Our starting design was a nanobody of 119 residues, directed at the REDY-like protein HapK from Sphingomonadaceae.

Here is the target: MRYILHVTSRAVAGREAEYDRWYDEVHSVEMCRLPGILSCTRYRELDMTGTETGLFVADYEVETNDPAALLNSVFAAAPTMRLTDSIDMESPRFTFLKPTGPERI

And here is the nanobody: EVQLVESGGGLVQAGGSLRLSCAASGFTFSDNVMYWYRQAPGKQRVVVASIDPGSKTMYSNSVKGRFTISRDNAKNTVYLQMNSLKPEDTAVYYCARNAVTETGPIFHWGQGTQVTVSS

Here is the predicted structure of the unmutated complex.
């Protein structure tokens, strides 16, 4: 079954550009090599005035019969990944989103 | 209350071996991904090994082939067998856990145990 794994995070204050570059060039590439992770689309959150809030967003298309097991396999892969110290270690949040139907145009 | 208590660190000559242990309590141990992290002086804490609930293991390239992570679910204990130790393995070693809950992942780590590898 297809889901979106919706991930939000923040960088260490003042290291946003370093974090953004690492995510684009390293992390999203390594994530998409993991079994069940099909693609990644990244966003920066804006407030209602169009100002960046500092929240980084990654939406992964995933294929799995067990979302919790998929997430555990991602966590277990950490030793094989190139990590960054520019991440706010307490910030990551994870949500699975289930599609309800086709895109409405 | 979650507790992770590391032991087995010490001073060892290069080429030697140590076995670290981590006693865990306050959670359902068998449902968690368990880790060993290390932090060298003046450097960031990095993960070197993981073992999932099904006992599948993964390693960083820096320790692969030299270190072995294992778990004993009956004793709520995770181990790190460290062989062929090098001076660059000198660090505080931390046990950690991660598990998925209905409200998200939960991550904790212990106080650490010092490993010093002399040349």
């Amino acid at each position: 079954m297809r889901y979106i794994l919706h991930v939000t995070s923040r960088a260490v204050a003042g290291r946003e550009a370093e974090y953004d570059r690492w995510y684009d060039e390293v992390h999203s590439v390594e994530m998409c090599r993991l079994p069940g992770i099909l693609s990644c689309t990244r966003y920066r959150e804006l407030d209602m005035t169009g100002t960046e809030t500092g929240l980084f967003v990654a939406d992964y298309e995933v294929e799995t019969n067990d979302p919790a097991a998929l997430l555990n396999s991602v966590f277990a892969a950490a030793p094989t990944m190139r990590l960054t110290d520019s991440i706010d270690m307490e910030s990551p949040r994870f949500t699975f989103l289930k599609p309800t139907g086709p895109e409405r145009i | 209350e979650v507790q992770l208590v590391e032991s087995g660190g010490g001073l060892v000559q290069a080429g030697g071996s140590l076995r670290l242990s981590c006693a865990a309590s306050g959670f359902t141990f068998s449902d968690n991904v368990m880790y060993w992290y290390r932090q060298a002086p003046g450097k960031q804490r990095v993960v070197v090994a993981s073992i999932d609930p099904g006992s599948k293991t993964m390693y960083s390239n820096s320790v692969k082939g030299r270190f072995t992570i294992s778990r004993d679910n009956a004793k709520n204990t995770v181990y790190l067998q460290m062989n062929s130790l090098k001076p660059e393995d000198t660090a505080v070693y931390y046990c950690a856990r991660n598990a998925v809950t209905e409200t998200g992942p939960i991550f904790h780590w212990g106080q650490g145990t010092q490993v010093t590898v002399s040349s």

All structures and binding effects were computed, not measured. Residues are numbered sequentially along each chain, without an antibody numbering scheme.

The binder sat against a helical stretch of HapK. Its Tyr35 and Ser50 hydrogen-bonded to the backbone of target Phe75 and Ala76, respectively, while CDR3 covered target Ala68, Leu71, Phe75 and Phe94. The framework joined in, with Val47 on target Ala78 and Pro79, and Gln44 on target Asp85. We'll compare each trial with the best design up to that point, the parent.

## Trial 1: Y35R

Let's begin in CDR1, where Y35R replaced the tyrosine that lay against target Phe75 and bonded to its backbone. There was reason to expect far weaker binding, so the parent stayed. The variant could not be placed reliably, perhaps because a charged side chain suited this nonpolar patch poorly.

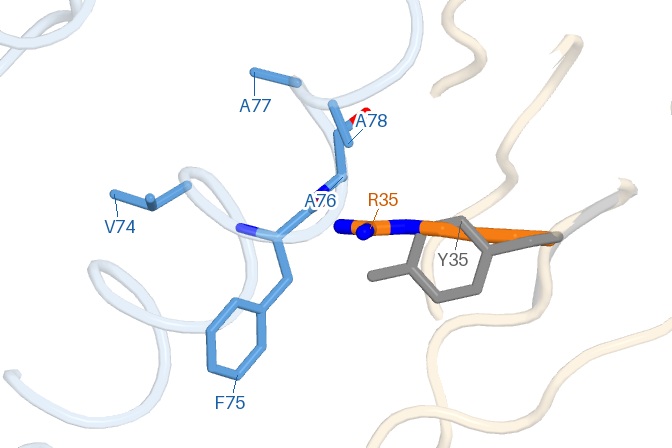
Y35R is laid onto the parent's pose near target Phe75 and Ala76, with the old side chain gray, the new one orange and target residues blue. In every panel, a dashed line is a polar contact in that particular model; the text goes by what most predictions agree on, which may be fewer bonds.

## Trial 2: Y59K

Y59K changed a CDR2 tyrosine that only grazed target Pro79 and Thr80. Bearing this substitution, the binder was predicted to bind less strongly, and the edit was dropped. No dependable pose emerged. Such light contacts explain little, though the ring may have supported the binder's own structure.

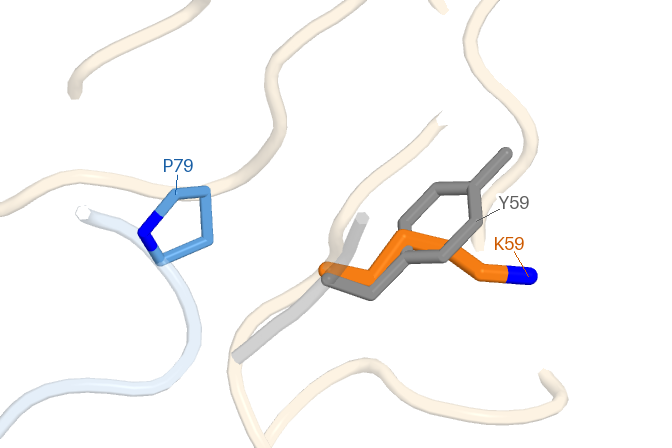
Y59K is overlaid on the parent's pose beside target Pro79.

## Trial 3: S50H+V100Y

S50H+V100Y altered the CDR2 serine against target Ala76 and Pro79, and the CDR3 valine against target Ala68 and Leu71. The prediction classed the pair as strongly affinity-reducing, and neither was kept. The binder's position became uncertain. Either larger side chain could have crowded the helix.

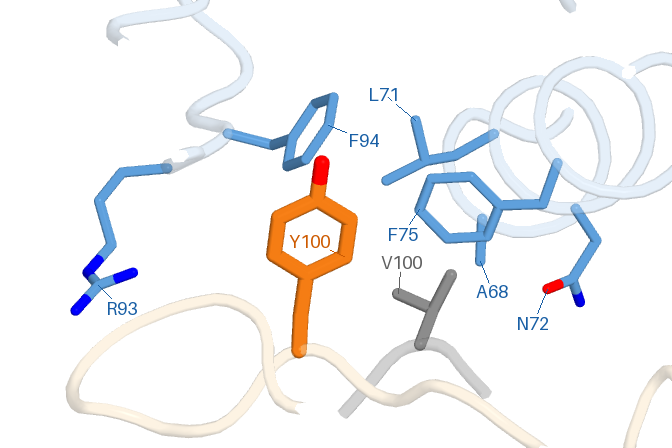
V100Y is superimposed on the parent's pose near target Ala68, Leu71 and Phe75.

## Trial 4: P105V

Further along CDR3, P105V replaced a proline touching target Phe75 and Phe94. Incorporating it was predicted to boost affinity, and this variant became the parent. Valine touched the same two rings, while binder Val33 lost target Asn72. The contacts don't explain the gain, but a branched side chain or freer backbone may have fitted better.

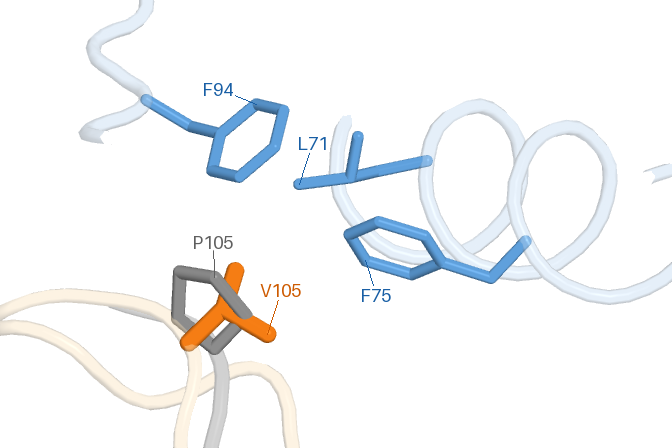
P105V appears with target Leu71, Phe75 and Phe94.

## Trial 5: S50G+N98Q+V100Y

S50G+N98Q+V100Y changed the serine bonded to target Ala76, the CDR3 asparagine on target Phe75, and the valine on target Ala68 and Leu71. Much weaker binding was expected, and the parent stood. No convincing arrangement was found. Glycine gave up the serine hydroxyl and tyrosine again added bulk, but we can't separate the three effects.

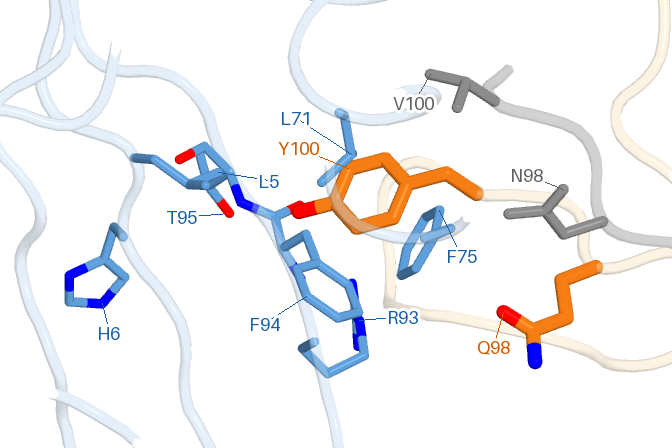
V100Y+N98Q is laid onto the parent's pose near target Leu71, Phe75 and Phe94.

## Trial 6: V33I+N98G

V33I+N98G enlarged a CDR1 valine resting on target Ala76 and removed an asparagine side chain from beside target Phe75. With these substitutions, predicted binding fell sharply, and both were discarded. The new contacts were uncertain. Isoleucine may have been too large, or glycine may have loosened CDR3.

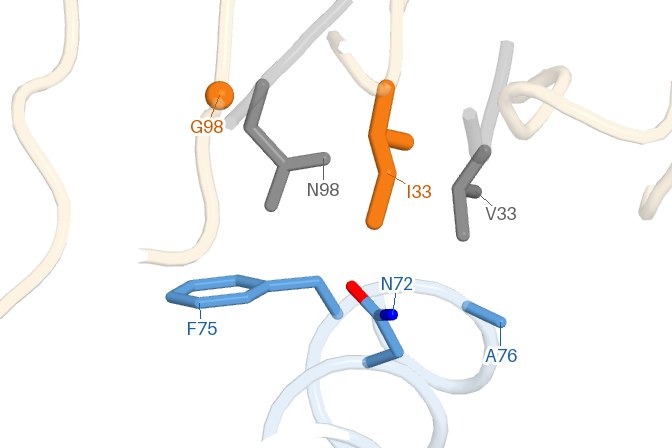
V33I+N98G is shown with target Asn72, Phe75 and Ala76.

## Trial 7: M58F

Now to CDR2, where M58F replaced the methionine lying on target Ala77 and Thr80. This mutant was computed to be strongly affinity-reducing and was set aside. It had no trustworthy pose. Both residues are hydrophobic, so being greasy was apparently not enough here.

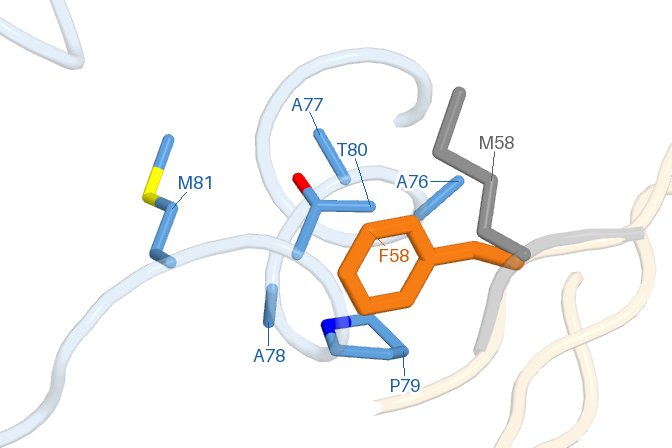
M58F is overlaid on the parent's pose near target Ala77, Pro79 and Thr80.

## Trial 8: Y35V+S50W+V100N

Y35V+S50W+V100N replaced the two side chains bonded to target Phe75 and Ala76, plus the valine on target Ala68 and Leu71. Incorporating them was predicted to reduce affinity greatly, leaving the parent in place. The binder's placement was unresolved. Tryptophan's bulk and asparagine's polarity are plausible causes, though no edit was isolated.

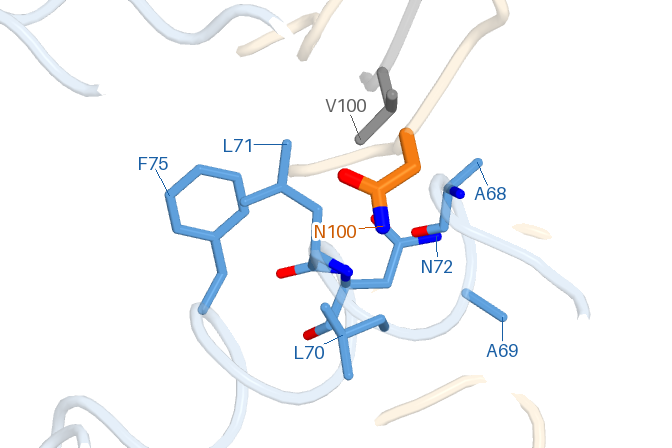
V100N is superimposed on the parent's pose beside target Ala68, Leu71 and Asn72.

## Trial 9: F107V

F107V shortened a CDR3 residue that touched target Phe75 in the parent. There was reason to expect weaker binding, so phenylalanine stayed. Valine made no lasting target contact, and binder Val100 lost target Ala68, although binder Met58 gained target Pro79. The smaller side chain probably lacked the reach.

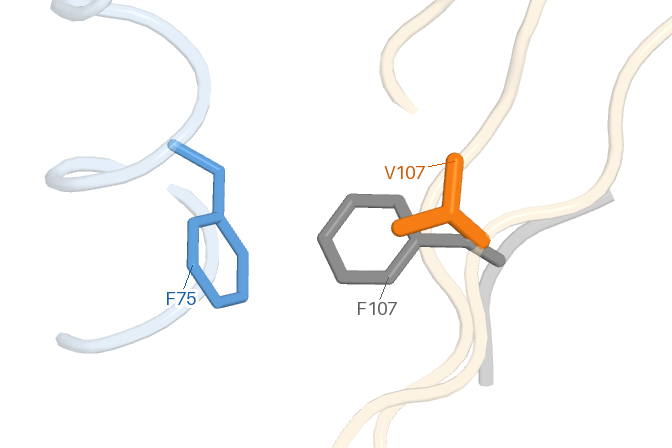
F107V appears beside target Phe75.

## Trial 10: S50M

S50M changed only the serine that bonded to target Ala76 and touched target Pro79. Bearing methionine, the binder was predicted to bind far less strongly, and the edit was rejected. No clear pose remained. This single edit suggests that serine's small size, its hydrogen bond, or both mattered.

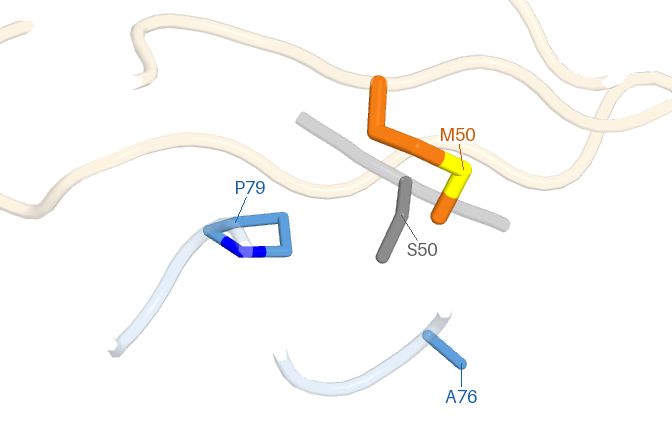
S50M is shown with target Ala76 and Pro79.

## Trial 11: P53L+M58Y

Within CDR2, P53L+M58Y replaced a proline without regular target contact and the methionine on target Ala77 and Thr80. The prediction classed the pair as affinity-enhancing, and both were carried forward. Leu53 reached target Asn72, Tyr58 spread across target Ala76, Ala77, Pro79 and Thr80, and binder Val100 gained target Phe75. Broader packing may have helped, but this trial alone credited neither edit.

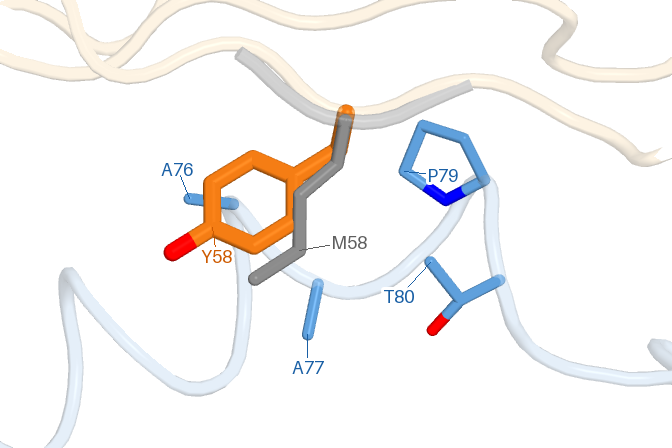
M58Y appears with target Ala76, Ala77, Pro79 and Thr80.

## Trial 12: Y35V+N98F+T103D

Y35V+N98F+T103D changed two neighbors of target Phe75 and a CDR3 threonine with no consistent target partner. Incorporating all three was predicted to raise affinity, giving a new parent.

Phe98 lay against target Phe75, while Val35 and Asp103 made no steady contact, so the tyrosine's hydrogen bond was gone. Binder Val33 gained target Phe75, binder Gln44 bonded to the backbone of target Leu83, and binder Tyr58 lost target Ala77 and Thr80. Perhaps removing one ring made room for another, though the edits weren't tested singly.

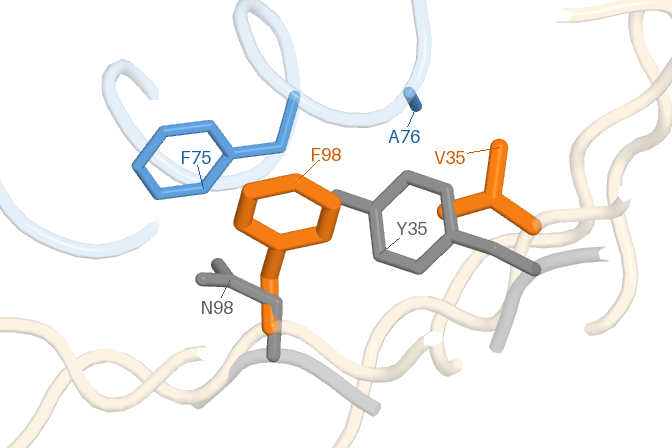
Y35V+N98F is shown beside target Phe75 and Ala76.

## Trial 13: Y58F

Y58F removed just the hydroxyl from the tyrosine on target Ala76 and Pro79. There was reason to expect much weaker binding, and the parent was retained. Again, a binder with Phe58 could not be positioned reliably. A ring here may have needed a polar tip, although no hydrogen bond to the target had been seen.

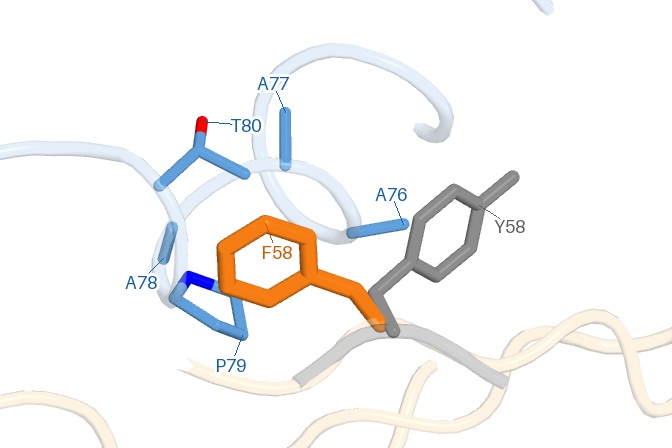
Y58F is laid onto the parent's pose near target Ala76 and Pro79.

## Trial 14: Y58M

Y58M returned that same tyrosine, on target Ala76 and Pro79, to methionine. With this substitution, the binder was predicted to bind more strongly and became the parent. Met58 touched target Ala77, while binder Gln44 let go of target Leu83. Those contacts don't account for the gain, but a flexible chain may have settled more easily than either ring. Notice that this casts doubt on tyrosine's part in trial 11, though its surroundings had since changed.

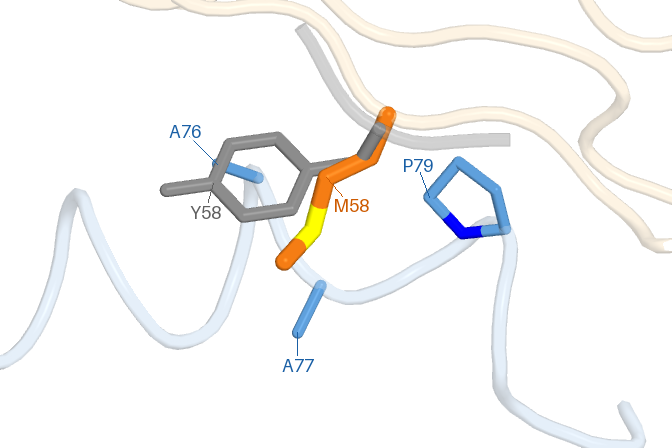
Y58M appears with target Ala76, Ala77 and Pro79.

## Trial 15: S50Y

S50Y put a ring in place of the serine against target Ala76 and Pro79. The mutant was computed to be strongly affinity-reducing, so serine stayed. No reliable complex emerged. Tyrosine also offers a hydroxyl, but presumably held it too far out to reproduce serine's bond.

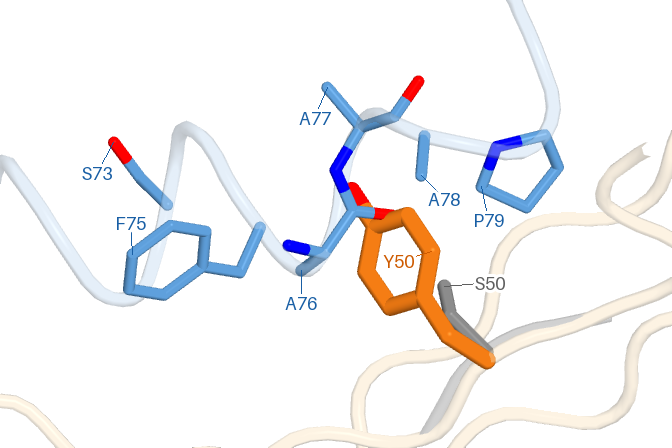
S50Y is overlaid on the parent's pose near target Phe75, Ala76 and Pro79.

## Trial 16: V33F+L53H

V33F+L53H replaced the valine nestled against target Asn72, Phe75 and Ala76, and a leucine that by now only brushed target Asn72. Incorporating them was predicted to cut affinity severely, and neither was kept. The pose was uncertain. Crowding at binder position 33 seems plausible, but histidine may have contributed.

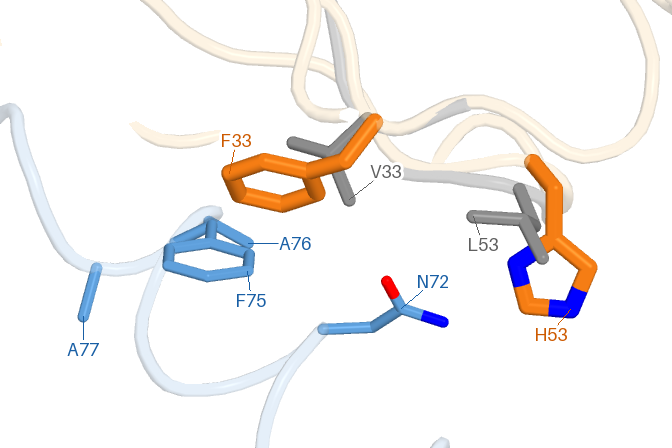
V33F+L53H is superimposed on the parent's pose beside target Asn72, Phe75 and Ala76.

## Trial 17: F98L+V105P

F98L+V105P changed the phenylalanine on target Phe75 and the valine on target Phe75 and Phe94. Binding was expected to be about the same, and the parent remained.

Leu98 touched target Leu71 and Phe75, and Pro105 touched target Leu71 and Phe94. Binder Val35 gained target Phe75, and binder Gln44 regained target Leu83. Meanwhile, binder Val100 lost target Ala68 and Leu71, and binder Phe107 lost target Met89. The gains and losses may have balanced.

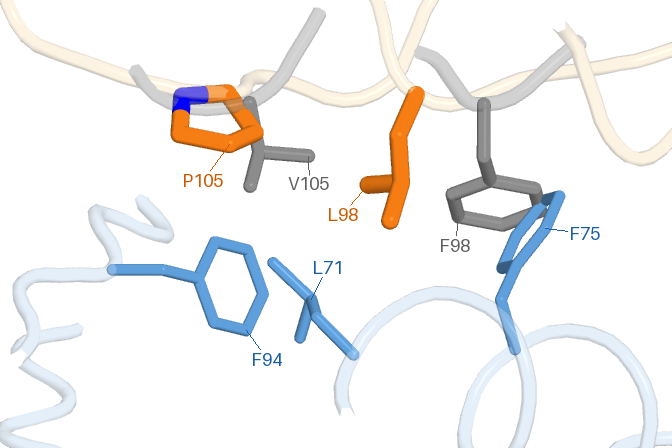
V105P+F98L is shown with target Leu71, Phe75 and Phe94.

## The design and its target

The best design overall came from trial 14. It carried Y35V+P53L+N98F+T103D+P105V and was predicted to bind far better than the start, with a confidently modelled interface.

Here is its sequence: EVQLVESGGGLVQAGGSLRLSCAASGFTFSDNVMVWYRQAPGKQRVVVASIDLGSKTMYSNSVKGRFTISRDNAKNTVYLQMNSLKPEDTAVYYCARFAVTEDGVIFHWGQGTQVTVSS

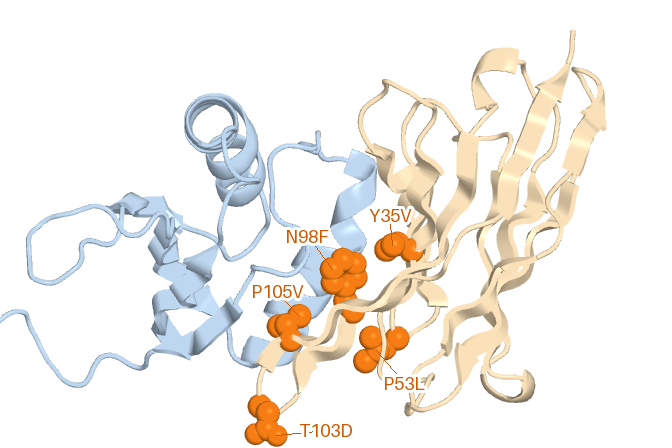
The whole final complex has the target in pale blue, the binder in pale orange, and side chains that differ from the start as orange spheres.

So what did HapK want from a binder? The predictions favored nonpolar side chains around target Phe75, supplied by binder Val33, Phe98 and Val105, with Val100 covering target Ala68 and Leu71 and a large Phe107 reaching target Met89. Leucine at 98 with proline at 105 served about equally well. In CDR2, they favored a small, hydrogen-bonding Ser50 against target Ala76 and a flexible Met58 on target Ala77.

The unedited framework completed the modelled interface. Binder Arg45 formed a salt bridge with target Asp85, to which binder Gln39 also hydrogen-bonded. Binder Val47 and Ser60 met target Pro79, and binder Trp109 met target Glu90.

As for what to avoid in the binder, the predictions argued against bulk at 50, arginine at 35, phenylalanine at 58, lysine at 59 and valine at 107. Larger residues at 33 and replacements for Val100 also looked unfavorable, but were only tried alongside other edits.